# Substitutions in a nanobody against Sinomonas alkylmercury lyase

The target is alkylmercury lyase from Sinomonas, possibly a single domain of it: MRFPPTIHVLYIEDCPNWEGALRLARDAAWSAGAAEVDVLATEVSTPQQAAQLGFAGSPTILVAGRDPFPGVRSPALKCRVFQTSGGPSGLPDRGQLVQAIRTAIAA

The starting nanobody, numbered sequentially rather than by an antibody scheme: EVQLVESGGGLVQAGGSLRLSCAASGSISDINIMGWYRQAPGKQRVVVASIIIDGTADYSNSVKGRFTISRDNAKNTVYLQMNSLKPEDTAVYYCWLTIINEGDYWGQGTQVTVSS

Co-folded model of the target and the binder:
């Protein structure tokens, strides 16, 4: 029995990029062949929740429970900066996310 | 290896209730996220509800106020209490879990049929 990977967007509402992260994750899932599963959005409200969920700043995107992007992982409730091919950004590279989802599908 | 065993599905009249259970075995790690998907005939699978290890729950709009997700961390078991059932709730219900840095695990599905 094969299921597409879960995709979770962990966010802090006050950080500006969480809606963009949801759109990016949905687009990447569709491109990778995993469009059948809703992208889950989970607000992180406490450092304890951040630790429990592997939060690395808002947004954190988990593909089958793994954060595919390097960065400082911290229980601190902070907005995230990704190092992308175009420089620092509040969102990760789309192509890297598509590849991470494809890798999770193949696993 | 993690295994999931679902139970509690069946046939019920509209307005009735069912309680689904899903027990996970074989996990040595904390189970960070548990939840339920459903797939109706000819439709895509959609999320019904999810719950994280501290008990914080999220629901789809179609089930808010009617369904309650809960978990018993000592037993690694997730429950879905389904009240005020409607024919449109008819689907195969799948439990799932995610372990951070390990991956996703899925149950076999249990049929829920709501007759009018």
């Amino acid at each position: 029995m094969r299921f597409p990977p879960t995709i979770h967007v962990l966010y802090i509402e006050d950080c500006p990029n969480w809606e963009g992260a949801l759109r990016l994750a949905r687009d990447a899932a569709w491109s990778a062949g995993a469009a059948e599963v809703d992208v889950l959005a989970t607000e992180v409200s406490t450092p304890q929740q951040a630790a429990q969920l592997g939060f690395a700043g808002s947004p954190t995107i988990l593909v089958a429970g793994r954060d595919p992007f390097p960065g400082v992982r911290s229980p601190a409730l902070k907005c995230r900066v990704f190092q992308t091919s175009g420089g620092p950004s509040g969102l990760p590279d789309r192509g890297q996310l598509v590849q991470a989802i494809r890798t999770a599908i193949a696993a | 290896e993690v295994q999931l065993v679902e139970s509690g599905g069946g046939l019920v009249q509209a307005g009735g209730s069912l309680r689904l259970s899903c027990a996970a075995s074989g996990s040595i790690s904390d189970i960070n996220i548990m939840g339920w998907y459903r797939q109706a005939p000819g439709k895509q699978r959609v999320v019904v509800a999810s719950i994280i290890i501290d008990g914080t729950a999220d629901y789809s709009n179609s089930v808010k106020g009617r369904f309650t997700i809960s978990r018993d961390n000592a037993k690694n078991t997730v429950y879905l209490q389904m009240n005020s059932l409607k024919p449109e709730d008819t689907a195969v219900y799948y439990c799932w879990l995610t372990i951070i840095n390990e991956g996703d695990y899925w149950g076999q599905g249990t049929q829920v049929t709501v007759s009018s």

Every structure and every effect on binding here is a computed prediction, not a measurement.

## I31R/I53T

Under the I31R/I53T variant, interaction with the target is predicted to be favoured. In CDR1, I31 has no lasting contact, whereas R31 lies against target Q52 and hydrogen-bonds to the backbone of A51 and Q52. In CDR2, T53 mostly gives up the isoleucine's packing on target Q52. Arginine's reach and hydrogen-bond donors plausibly explain the gain, though neither substitution is tested alone. This variant becomes the parent, the design that is built on and compared against.

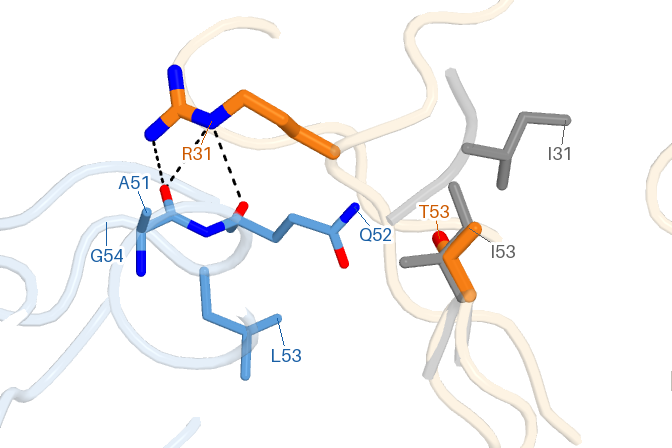
I31R/I53T near target A51, Q52 and L53, with the old binder overlaid on the new pose, old side chains gray, new ones orange and target residues blue. Each close-up shows one of several predicted models, with close polar atoms joined by dashes; the text follows the consensus of the predictions, so the two can differ.

## R31S/I99N

With R31S/I99N, the modelled association seems to deteriorate. S31 keeps its contacts with target Q52 but lacks the bond to the A51 backbone, while CDR3 position 99 only grazes target G65 before and after. Serine may be too short to replace arginine, but I99N could share the blame. The parent stays.

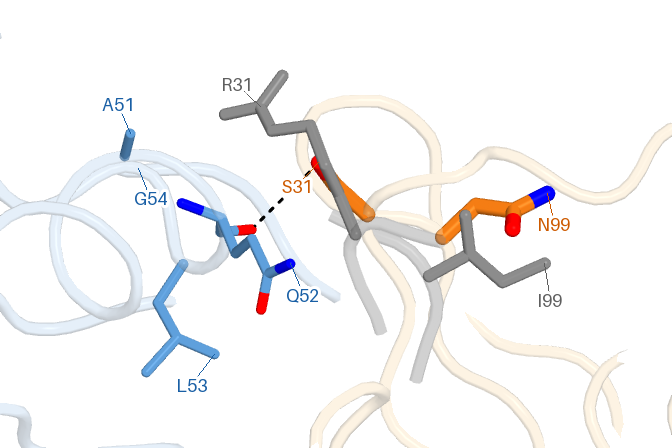
R31S/I99N, shown with target A51, Q52, L53 and G54.

## D104Q

The complex bearing D104Q is predicted to be looser than the parent's. Like aspartate, glutamine at this CDR3 position hydrogen-bonds to target T6 and its backbone and packs against T6 and A64. However, binder T98 loses its bond to T6, and binder W106 its packing there. The longer, neutral side chain may unsettle these neighbours, and D104 is kept.

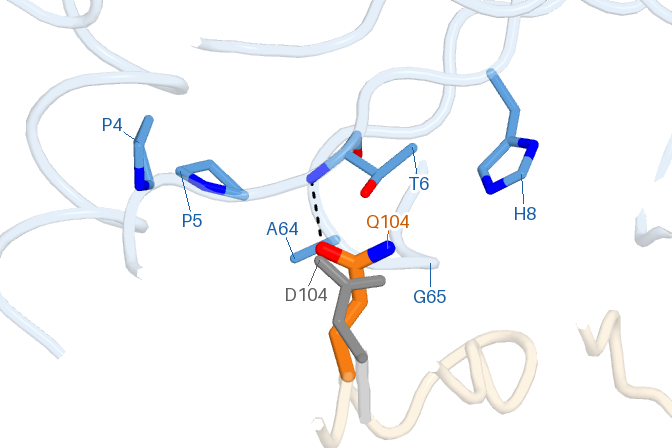
D104Q among target P5, T6, H8 and A64.

## D30G/T56V/N101G

Once D30G/T56V/N101G is introduced, the nanobody is expected to bind more loosely. In CDR2, valine lacks the hydroxyl of T56, and the hydrogen bond to target Q49 disappears. G30 in CDR1 loses a marginal contact with target Q52, while G101 in CDR3 retains the backbone bonds to target G65 and R66. The missing hydroxyl and the flexibility of the glycines are both possible causes. None of these substitutions is kept.

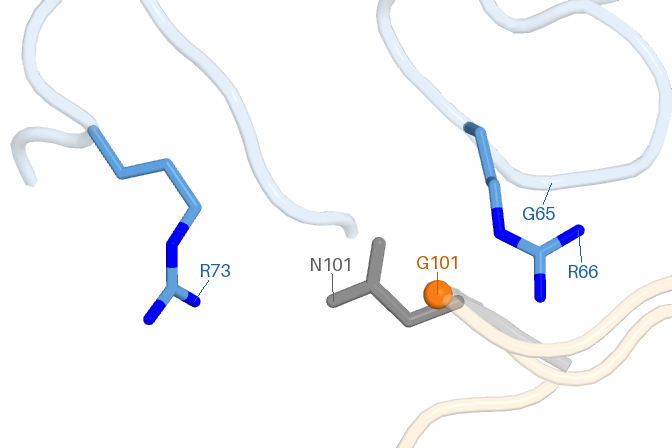
N101G beside target G65, R66 and R73.

## I33L

The prediction for I33L is that interaction with the target is favoured. This CDR1 residue rests against target H8 and L53 as either isomer. Elsewhere, binder Q39 and T53 gain hydrogen bonds to target E36 and Q52, while binder R31, D54 and W96 give up contacts with target Q52, Q49 and H8, respectively. Leucine branches farther from the backbone and may fit more comfortably, but this mixed exchange does not clearly explain the gain. The variant becomes the parent.

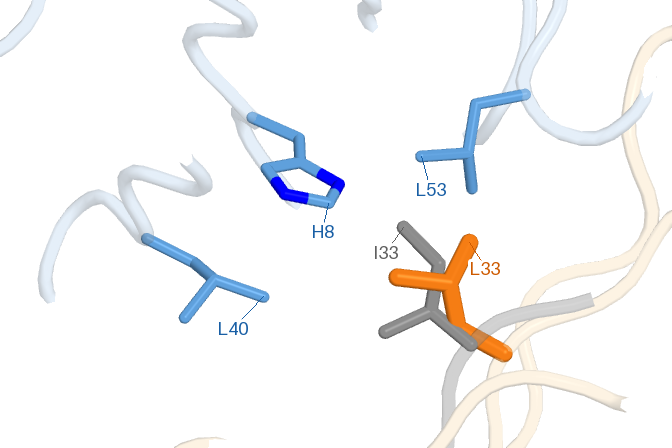
I33L with target H8, L40 and L53.

## E102D

With E102D, the predicted association seems to hold. Either acid at this CDR3 position only skims target A64 and R66, so shortening the side chain while preserving its charge probably disturbs little. The parent keeps E102.

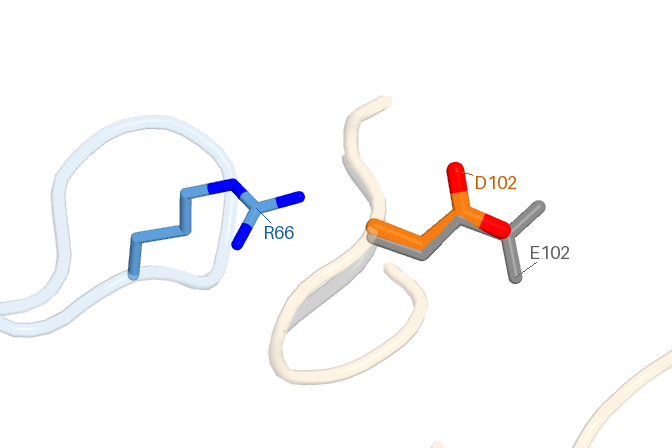
E102D next to target R66.

## L33I/T56V

The modelled complex bearing L33I/T56V is likely looser than the parent's. I33 still meets target H8 and L53, but V56 again forfeits the hydrogen bond to target Q49. Framework residues Q39, Q44 and R45 also lose contacts along target E36 to D38. Because L33I undoes a favourable substitution, the cost of T56V cannot be separated out. The parent is unchanged.

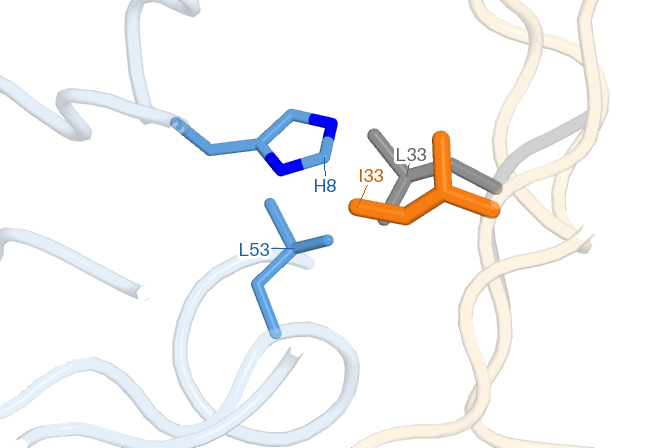
L33I against target H8 and L53.

## D104Q on the L33 parent

Once D104Q is placed in this parent, the nanobody is predicted to bind far more loosely. Q104 again reproduces the aspartate's contacts with target T6 and A64. The framework contacts shift, however: binder Y37 trades packing on target V37 for a bond to T6, and binder Q39 and Q44 lose their bonds to target E36 and A35. Keeping local contacts apparently does not guarantee that the rest of the binder sits the same way. D104 stays.

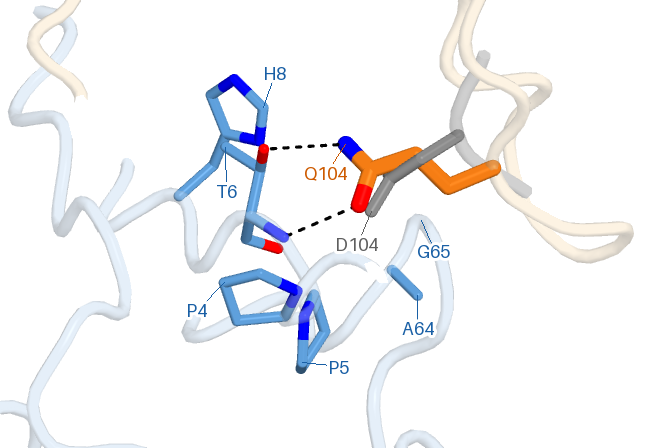
D104Q with target P4, T6, A64 and G65.

## L33I/I99R/N101D

Under L33I/I99R/N101D, interaction with the target is computed to be disfavoured. D101 keeps the backbone bonds to target G65 and R66 and adds a salt bridge to target R73, while R99, like isoleucine, hardly reaches G65. With isoleucine back at 33, binder Y37, Q39 and Q44 lose contacts along target E36 to D38. The reversion or R99 may outweigh whatever the salt bridge offers, and the parent stands.

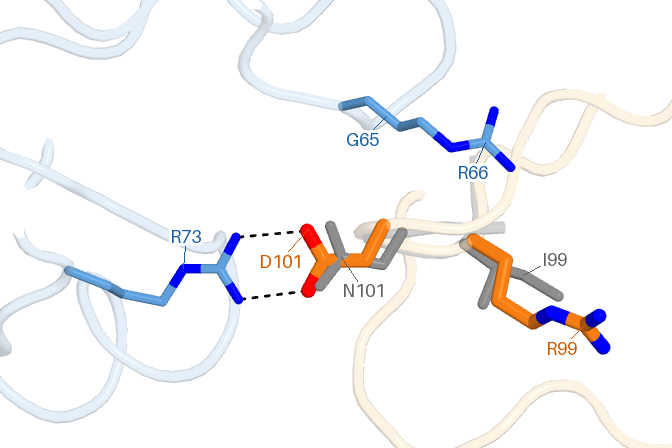
N101D and I99R near target G65, R66 and R73.

## D54S/D104I

With D54S/D104I, the predicted association deteriorates sharply. No reliable bound arrangement emerges, so the new contacts cannot be read. In the parent, D54 in CDR2 only brushes target Q49, whereas D104 hydrogen-bonds to target T6. An isoleucine side chain cannot do that, making D104I the likelier cause. Neither substitution is retained.

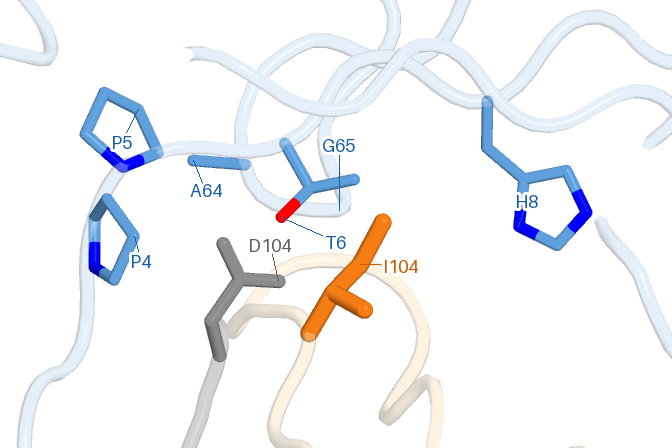
D104I amid target P5, T6, H8 and A64.

## T98H

The complex bearing T98H is expected to be much looser than the parent's, and the nanobody can no longer be placed with confidence. T98 in CDR3 hydrogen-bonds to target T6, the same residue that binder D104 engages. An imidazole ring is probably too bulky to stand in for the small hydroxyl-bearing side chain. T98 stays.

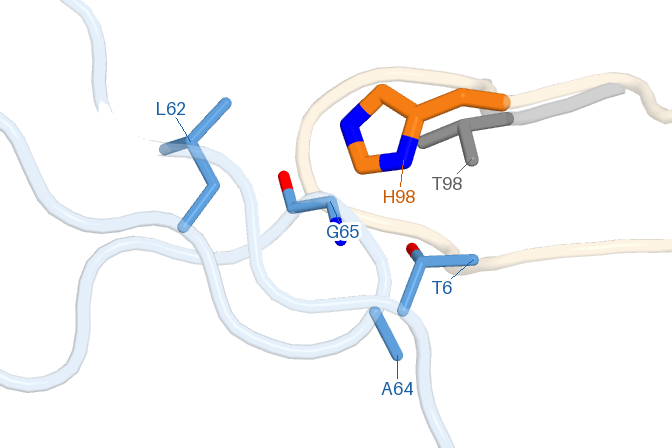
T98H superimposed on the parent's pose, with target T6, L62, A64 and G65.

## I52F/D104Y

Once I52F/D104Y is made, predicted binding becomes far weaker, with no dependable model of the complex. In the parent, I52 in CDR2 leans on target Q49, and D104 sits against target T6 and A64. An aromatic ring could crowd either site, and tyrosine also removes the charge at 104. The variant is dropped.

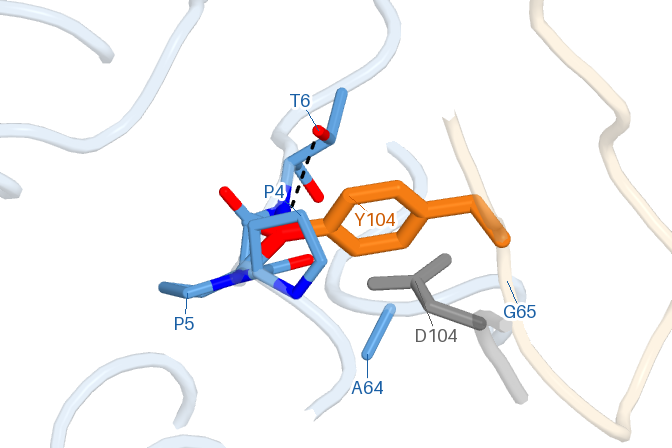
D104Y beside target P4, P5, T6 and A64.

## R31H/I52S/T98S

Under R31H/I52S/T98S, interaction is predicted to be strongly disfavoured, and the binding geometry is uncertain. The substitutions replace the binder residues that pack against target Q52, pack against Q49 and hydrogen-bond to T6, respectively. Serine keeps a hydroxyl at 98, so that change looks mild, but the effects cannot be disentangled. The parent remains.

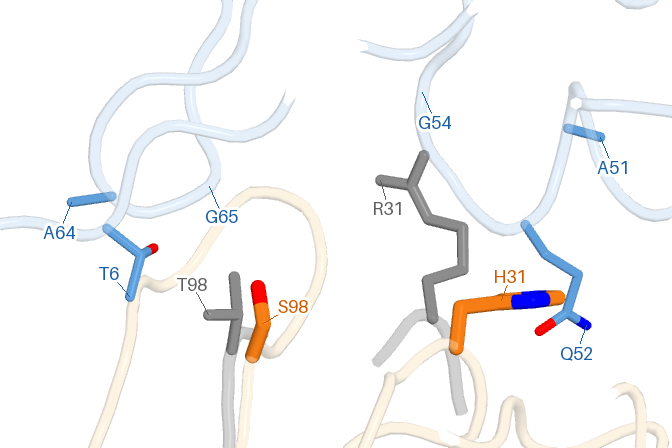
R31H and T98S overlaid on the parent's pose, with target T6, A51, Q52 and A64.

## D54N/E102P

With D54N/E102P, the modelled association seems to deteriorate greatly, leaving no trustworthy pose. Binder D54 and E102 make only glancing contact with the target, so lost contacts do not explain this. Proline restricts the backbone and might distort CDR3 between N101 and D104, though D54N is not ruled out. Neither is carried forward.

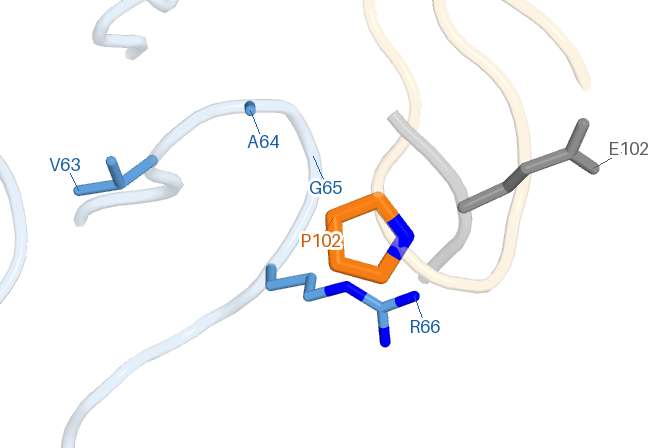
E102P placed on the parent's pose, near target V63, A64, G65 and R66.

## L33G/T98V

The complex bearing L33G/T98V is predicted to be far looser than the parent's and has no well-defined arrangement. Glycine removes the side chain that covers target H8 and L53. Valine matches threonine's shape but lacks the hydroxyl for bonding to target T6. Either loss might be enough, and the parent is kept.

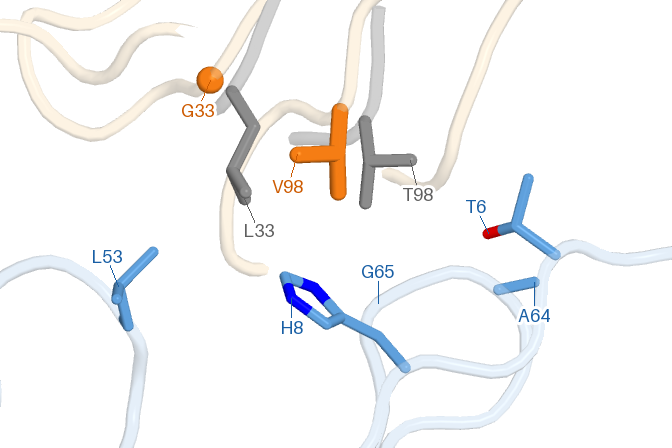
T98V and L33G mapped onto the parent's pose, with target T6, H8 and L53.

## L33F/M34T/N101D

Once L33F/M34T/N101D is introduced, the nanobody is predicted to bind more tightly. F33 keeps target H8 and L53 and extends to L10 and T42, suggesting that the ring fills this partly hydrophobic patch better than leucine. D101 again forms the salt bridge to target R73, while CDR1 position 34 has no persistent contact either way. Binder R31 and W96 recover contacts with the target's Q52 backbone and H8, although binder T53 loses its bond to Q52. The ring and the salt bridge are both plausible contributors, but neither is isolated. All three substitutions are kept.

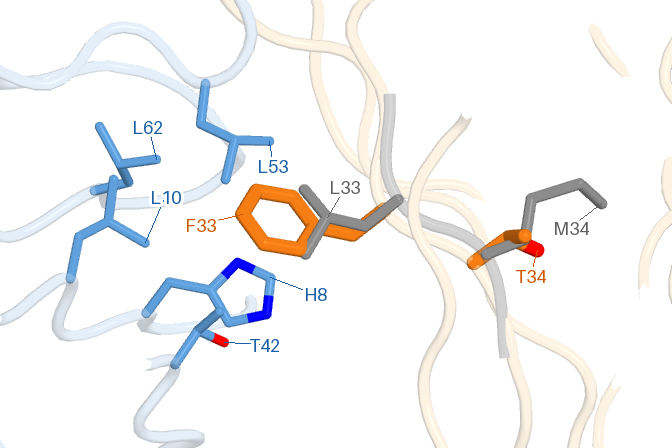
L33F and M34T with target H8, L10, T42 and L53.

## I31R/I33F/M34T/I53T/N101D together

The best design overall carries these substitutions relative to the start and is predicted to bind far better, with a confidently modelled interface.

Its sequence: EVQLVESGGGLVQAGGSLRLSCAASGSISDRNFTGWYRQAPGKQRVVVASIITDGTADYSNSVKGRFTISRDNAKNTVYLQMNSLKPEDTAVYYCWLTIIDEGDYWGQGTQVTVSS

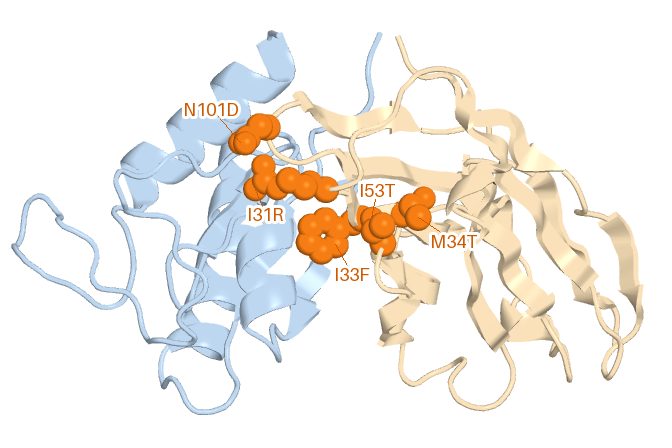
The whole final complex, with the target pale blue, the binder pale orange and side chains that differ from the start as orange spheres.

## What this target wants from a binder

The predictions favour compact polar side chains around target T6, namely binder T98 and D104. Every variant that changes either fares worse, and T98H and D104Q do so alone. Nearby, binder position 101 holds target G65 and R66 through its backbone, leaving an aspartate side chain free to pair with target R73. That salt bridge appears in a losing variant too, so it does not ensure a gain.

At binder position 33, the predictions favour a sizeable hydrophobic side chain against target H8 and L53: leucine beats isoleucine, and phenylalanine features in the best design. With less direct evidence, they also favour R31 against target Q52, and I52 and the T56 hydroxyl against target Q49. Binder W96, I100 and W106 add packing, and framework Y37, Q39, Q44 and R45 line target A35 to D38, though none of these is varied.

The changes to avoid, by these predictions, are bulk at 98 and replacing the aspartate at 104. Glycine at 33, valine at 56 or 98, phenylalanine or serine at 52 and proline at 102 are also suspect, although each appears only alongside other substitutions.